Mutating a nanobody against a beta-galactosidase domain

The target is the C-terminal domain of beta-galactosidase from Dorea.

Target sequence: MVSPQHGHFYAYERTLGNEKLVVACNFTNKEVPCELFEENKGEELITNYKNHVGGILQPYETRVILYK

Starting nanobody, numbered sequentially along the chain: DVQLVESGGGLVQPGGSLRLSCAASGRTFSDDIMGWFRQAPGKEREFVVAIDSDDITFDAVSLEGRFTISRDNAKNTVYLQINSLRPEDTAVYYCASGSPEGLPGLLFPEAWDYWGQGTLVTVSS

Predicted starting complex, target first:
């Protein structure tokens, strides 16, 4: 599990058998750099944004991606 | 006593629509994250959709936007609009509430503090 950062950014991963879940949440009103996700891979399970920008989390963006 | 009570389930035809309600009582849930889960026979309870106190919604991507959550804080009630119903949507639908600190774990039932009894939705095949 990646160490969470209180008040600004929270991220972790969780292994489910041969699959890995990666979760990151931006709790700020600013763009936050985030290199935790392999773009164009995995299955996005949850979103609160229609469009993503690689390498960052947009304000208050949550991404939940399952890698198999 | 805190209660979440779902209603609005029933038998529907494929392609139809249904609106579920979740009436909360015993406390005000306006600061909570509210959400819906479902459980088909023989399967694990799965996340459907959630809404936070600022009305930001969190959607399960596999459900293709067919499930829309809304809340009415004046009525202490949360709704689930289900469109384009398919036989695989047959399940017991559960309303849940949790604290904002649980947002990172919203996929997992254990992150949620209160649960309703569930309402059955059956989509004819």
């Amino acid at each position: 599990m990646v160490s969470p950062q209180h008040g600004h950014f929270y991220a972790y991963e969780r292994t489910l058998g041969n699959e890995k879940l990666v979760v990151a949440c931006n709790f700020t009103n600013k763009e936050v750099p985030c290199e935790l996700f392999e773009e164009n891979k995995g299955e996005e399970l949850i979103t609160n944004y229609k469009n993503h920008v690689g390498g960052i989390l947009q304000p208050y963006e949550t991404r939940v991606i399952l890698y198999k | 006593d805190v209660q979440l009570v779902e209603s609005g389930g029933g038998l529907v035809q494929p392609g139809g629509s249904l609106r579920l309600s979740c009436a909360a009582s015993g406390r005000t849930f306006s600061d909570d994250i509210m959400g819906w889960f479902r459980q088909a026979p023989g399967k694990e309870r799965e996340f459907v959709v959630a809404i936070d106190s600022d009305d930001i919604t969190f959607d399960a991507v596999s459900l293709e936007g067919r499930f829309t959550i809304s809340r009415d804080n004046a009525k202490n009630t949360v709704y689930l609009q289900i469109n384009s119903l398919r036989p695989e949507d047959t399940a017991v639908y559960y309303c849940a509430s949790g604290s904002p600190e649980g947002l990172p774990g919203l996929l997992f039932p254990e992150a949620w503090d209160y649960w309703g009894q569930g309402t059955l939705v059956t989509v004819s095949s």

All structures and binding changes here come from computer predictions for each mutant, not from measurements.

1. Which binds the target more strongly, the starting nanobody or its CDR3 mutant Gly105Phe? Prediction: The mutant appears far stronger. Glycine has no side chain and only grazes the target's Tyr12, whereas phenylalanine rests against both Tyr10 and Tyr12. Laying a ring against these strand tyrosines buries nonpolar surface, which probably accounts for the gain. The binder's Leu103 also picks up a contact with the target's Thr62. This mutant becomes the baseline.

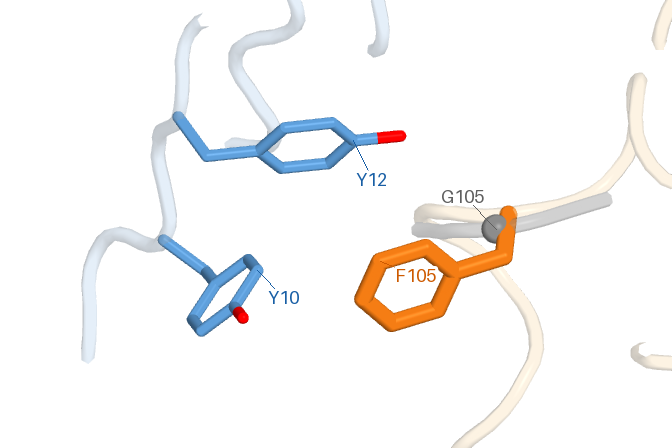
Gly105Phe beside the target's Tyr10 and Tyr12, with old side chains in gray, new ones in orange and target residues in blue. Each close-up shows one of several predicted models, with close polar atoms joined by dashes; the text counts only contacts that most of the models share.

2. True or false: Phe108Leu, in CDR3, would outperform the baseline in binding. Prediction: False, it would underperform by a wide margin. Phenylalanine lies against the target's Arg14 and Leu21, while leucine loses Leu21 and only brushes Arg14. A flat aromatic face suits an arginine side chain, and the smaller, branched leucine seems unable to replace it. New contacts from the binder's Leu103 and Leu106, to the target's Cys25 and Ile46 respectively, do not compensate. Phe108 stays.

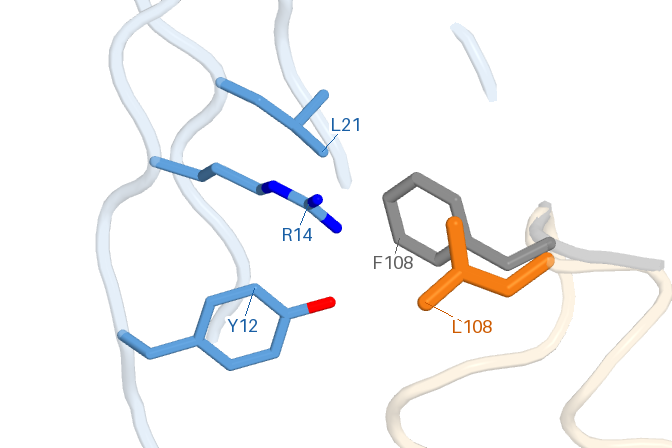
Phe108Leu with the target's Tyr12, Arg14 and Leu21.

3. What happens to binding with Asp54Glu, in CDR2? Prediction: It likely stays put. Aspartate touches Met1 at the start of the target chain, and glutamate, which has the same charge but is one carbon longer, finds no lasting partner. The Met1 contact therefore seems to contribute little. The baseline keeps Asp54.

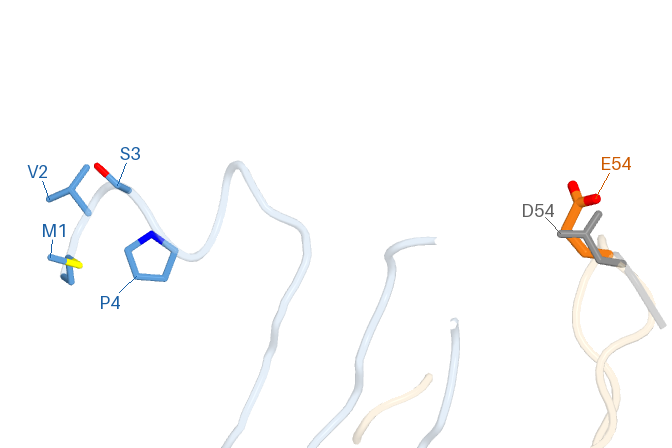
Asp54Glu with the target's Met1, Val2, Ser3 and Pro4.

4. If you tried Thr57Ser in CDR2, what would you anticipate for binding? Prediction: Essentially no change. Both residues make only glancing contact with the target's Thr47 and Asn48. Serine keeps the hydroxyl and drops a methyl group that apparently does little at the interface. The mutation is not carried forward.

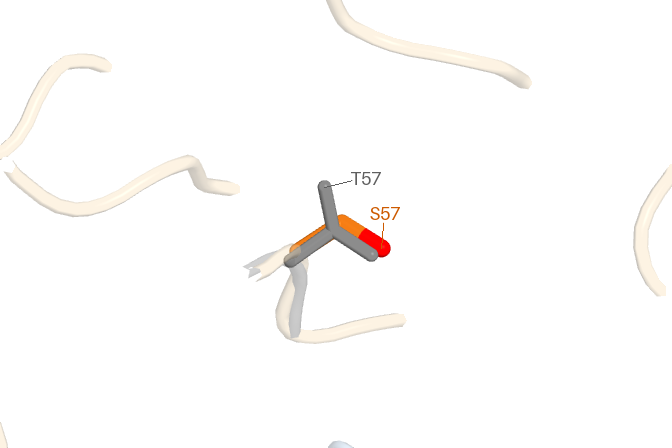
Thr57Ser, with no target residue near enough to be drawn.

5. How does the CDR2 mutant Asp59Asn fare against the target, compared with the baseline? Prediction: It fares worse. Asparagine is close to aspartate in shape but lacks the negative charge. Both form the same backbone-to-backbone hydrogen bond with the target's Thr47, so the local contacts do not explain the decline. Elsewhere, the binder's Leu103 loses touch with the target's Thr62, though that need not be the cause. Asp59 remains in the baseline.

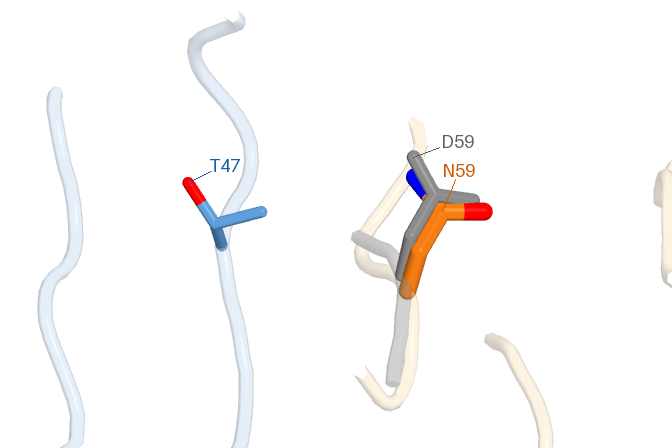
Asp59Asn with the target's Thr47.

6. Rank Phe105His, in CDR3, against the baseline: which binds more strongly? Prediction: Neither; they look equivalent. Histidine gives up phenylalanine's contact with the target's Tyr10, but it still leans on Tyr12 and adds a hydrogen bond to it. That bond may offset the smaller, more polar ring. The contact between the binder's Leu103 and the target's Thr62 disappears here too, at no evident net cost. The baseline retains Phe105.

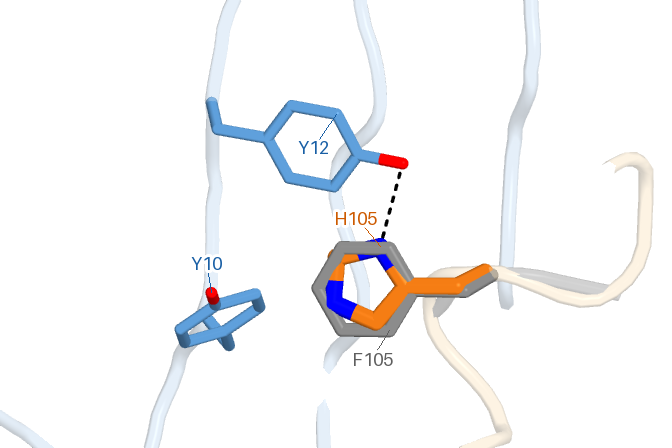
Phe105His with the target's Tyr10 and Tyr12.

7. True or false: the CDR2 mutant Phe58Tyr would bind better than the baseline. Prediction: False, the two would roughly tie. Either ring sits against the target's Asn48 and Thr62, and tyrosine's added hydroxyl makes no new hydrogen bond to the target. The shared ring presumably does the work. Phe58 is kept.

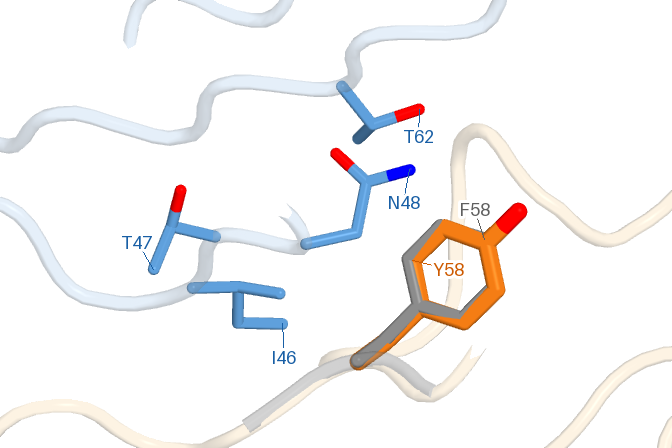
Phe58Tyr with the target's Ile46, Thr47, Asn48 and Thr62.

8. What happens to binding when Asp54Glu in CDR2 is combined with Phe108Leu in CDR3? Prediction: It likely drops sharply. As in the single mutants, Glu54 lets go of the target's Met1, while Leu108 loses Leu21 and keeps only a slight touch on Arg14. The binder's Ile56 gains the target's Tyr60, and its Leu107 loses the target's Val64. Since Asp54Glu alone looks neutral and Phe108Leu alone looks very costly, the missing ring is the probable cause. Neither mutation is kept.

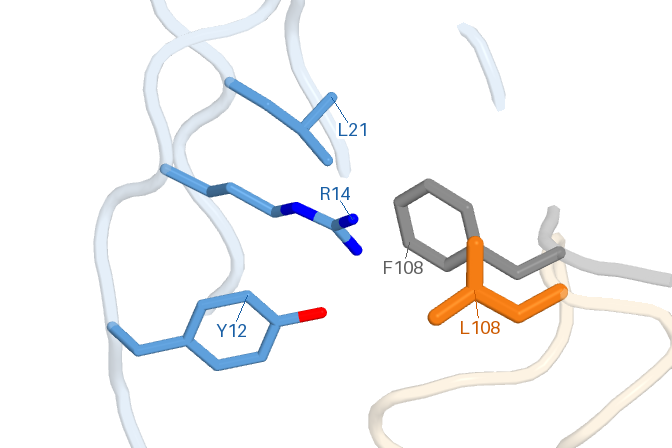
Phe108Leu in the double mutant, with the target's Tyr12, Arg14 and Leu21.

9. What would you anticipate for binding if you made Ile56Leu and Asp59Leu together in CDR2? Prediction: A decline. Leu56 meets the target's Asn48 just as isoleucine does. Leu59 preserves the backbone hydrogen bond to the target's Thr47, but its nonpolar side chain gains no contact in exchange for the lost charge. These unchanged contacts leave the result unexplained, and neither mutation is tested alone, so the loss cannot be assigned to one of them. The baseline is unchanged.

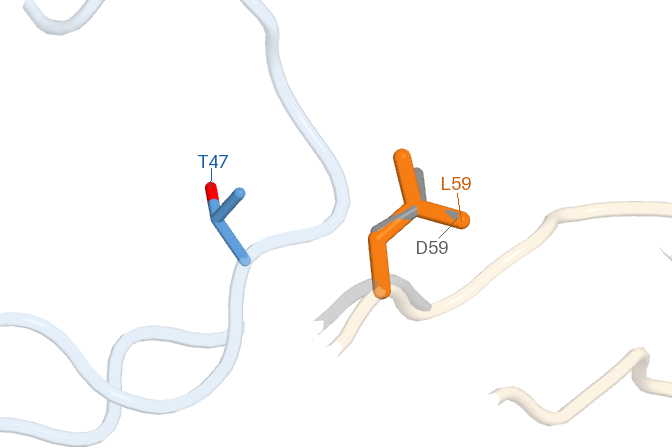
Asp59Leu in the double mutant, with the target's Thr47.

10. How does a mutant carrying Thr57Ala in CDR2 and Leu103Ile in CDR3 compare with the baseline? Prediction: It fares better. Alanine, like threonine, only skims the target's Thr47 and Asn48. Ile103 keeps leucine's nonpolar contact with the target's Phe27 but leaves Thr62. Nearby, the binder's Leu106 gains the target's Ile46, and its Leu107 loses the target's Val64. The loop may settle a little differently, but these exchanges give no clear reason for the gain, and neither mutation can be credited alone. Both join Phe105 in the new baseline.

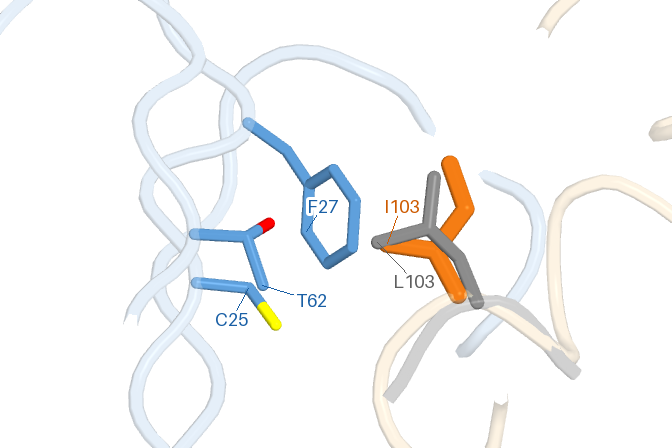
Leu103Ile in the double mutant, with the target's Cys25, Phe27 and Thr62.

11. Which binds the target more strongly, the CDR2 mutant Asp59Trp or the baseline? Prediction: The mutant appears stronger. Aspartate offers only its backbone hydrogen bond to the target's Thr47. Tryptophan keeps that bond and spreads its double ring across Thr47 and the following loop residues Asn48, Tyr49 and Lys50. Reach and a broad flat surface probably matter more than nonpolar character alone, since leucine at this position makes none of these added contacts. Trp59 enters the baseline.

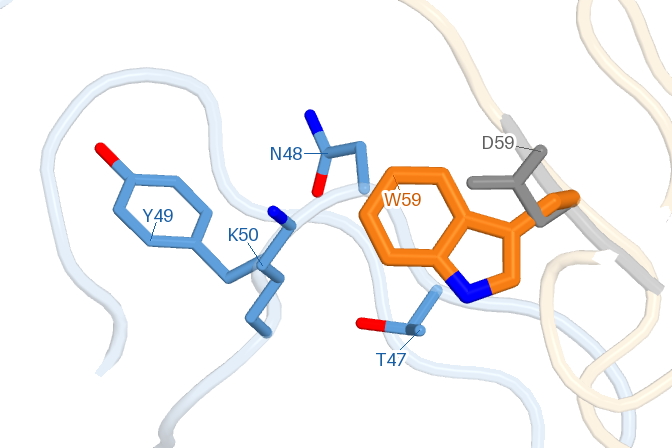
Asp59Trp with the target's Thr47, Asn48, Tyr49 and Lys50.

12. True or false: Leu107Thr, in CDR3, would outperform the baseline. Prediction: False, it would underperform. Leucine nestles among the target's Leu21, Leu45 and Ile46, a nonpolar patch on the strands. Threonine reaches only Ile46. Being shorter and carrying a hydroxyl, it probably covers this greasy surface poorly. Leu107 stays.

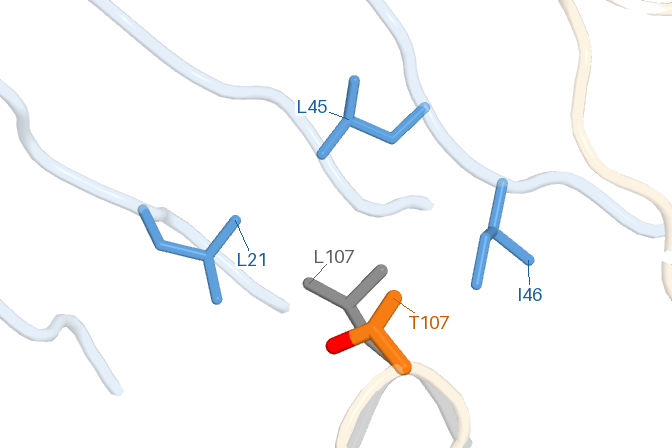
Leu107Thr with the target's Leu21, Leu45 and Ile46.

13. What happens to binding with Phe105Trp, in CDR3? Prediction: It likely stays about the same. Tryptophan lies against the target's Tyr10 and Tyr12, as phenylalanine does. The site appears to have room for the larger ring system, but the extra bulk finds no new partner. The baseline keeps phenylalanine.

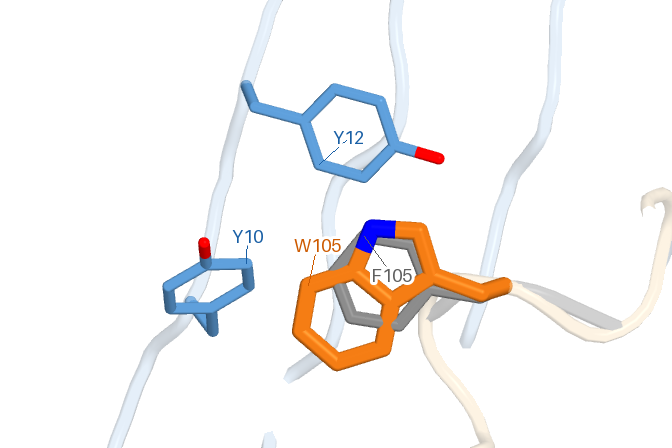
Phe105Trp with the target's Tyr10 and Tyr12.

14. If you tried Phe105Ile in CDR3, what would you anticipate for binding? Prediction: A large decline. Isoleucine loses the target's Tyr10 and hardly reaches Tyr12. Its neighbors loosen too: the binder's Ile103 and Pro104 both leave the target's Phe27, and its Leu106 leaves the target's Ile46. Phenylalanine, histidine and tryptophan all serve about equally here, while glycine and isoleucine fall far short. This suggests that the site wants a flat aromatic ring, which may also help seat the surrounding loop. Phe105 is retained.

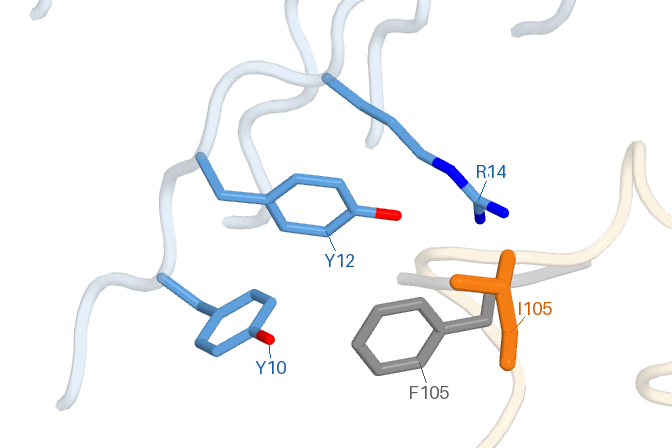
Phe105Ile with the target's Tyr10, Tyr12 and Arg14.

15. How does the CDR3 mutant Pro104Ile fare against the target, compared with the baseline? Prediction: It fares far worse. Proline fits against the target's Tyr10, Cys25 and Phe27, and its backbone forms a hydrogen bond to Tyr12. Isoleucine gives up all of these and meets Leu21 instead.

The wider interface shifts as well. The binder's Ile103 moves from the target's Phe27 to Ile46 and Thr62, and its Phe105 loses Tyr10. The target's Ile46 also gains the binder's Phe58 and loses its framework residue Phe47. Proline's ring restricts the backbone, so it plausibly holds CDR3 in the shape this surface requires. Pro104 stays.

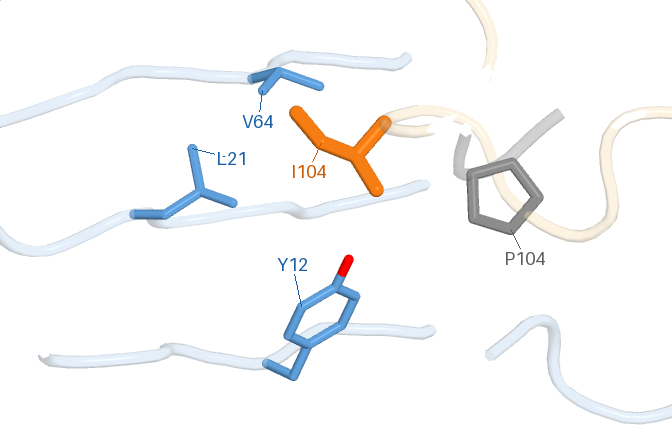
Pro104Ile with the target's Tyr12, Leu21 and Val64, the old binder being superimposed on the new pose.

16. Rank Trp59Val, in CDR2, against the baseline: which binds more strongly? Prediction: The baseline does. Valine keeps the backbone hydrogen bond to the target's Thr47 but loses tryptophan's side-chain contacts with Thr47, Asn48, Tyr49 and Lys50. Every residue tried here makes that bond, so tryptophan's advantage probably comes from covering the loop. Trp59 is kept.

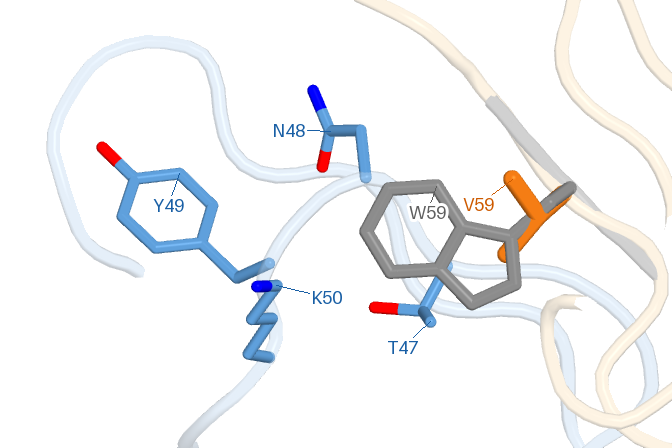
Trp59Val with the target's Thr47, Asn48, Tyr49 and Lys50.

The best design overall carries Thr57Ala, Asp59Trp, Leu103Ile and Gly105Phe. It is predicted to bind far better than the starting nanobody, and its interface is modelled with confidence.

Final sequence: DVQLVESGGGLVQPGGSLRLSCAASGRTFSDDIMGWFRQAPGKEREFVVAIDSDDIAFWAVSLEGRFTISRDNAKNTVYLQINSLRPEDTAVYYCASGSPEGIPFLLFPEAWDYWGQGTLVTVSS

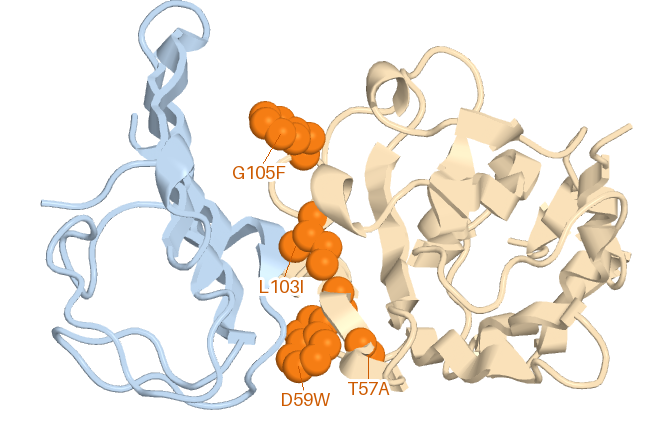
The whole final complex, with the target in pale blue, the binder in pale orange and the side chains that differ from the start as orange spheres.

What does this target want from a binder? In CDR3, the predictions favor an aromatic ring at position 105 against the target's Tyr10 and Tyr12, with phenylalanine, histidine and tryptophan about equal. They favor proline at 104 beside the target's Tyr10, Cys25 and Phe27, a sizeable nonpolar side chain such as leucine at 107 on the Leu21, Leu45 and Ile46 patch, and phenylalanine at 108 over Arg14 and Leu21.

In CDR2, they favor tryptophan at 59, hydrogen bonded through its backbone to the target's Thr47 and covering the loop through Lys50. Position 58 accepts phenylalanine or tyrosine, and conservative changes at 54 and 57 matter little. Ala57 and Ile103 are supported only as a pair. The binder's framework residues Phe47 and Val61 and its CDR3 residue Leu106 all contact the target's Ile46, and Val61 also forms a backbone hydrogen bond with Leu45, but these positions are untested.

The predictions argue against glycine or isoleucine at 105, leucine at 108, isoleucine at 104, threonine at 107, and asparagine or valine at 59. Nonpolar character alone does not seem to be enough: the favored side chains also have the shape and reach to cover their part of the target.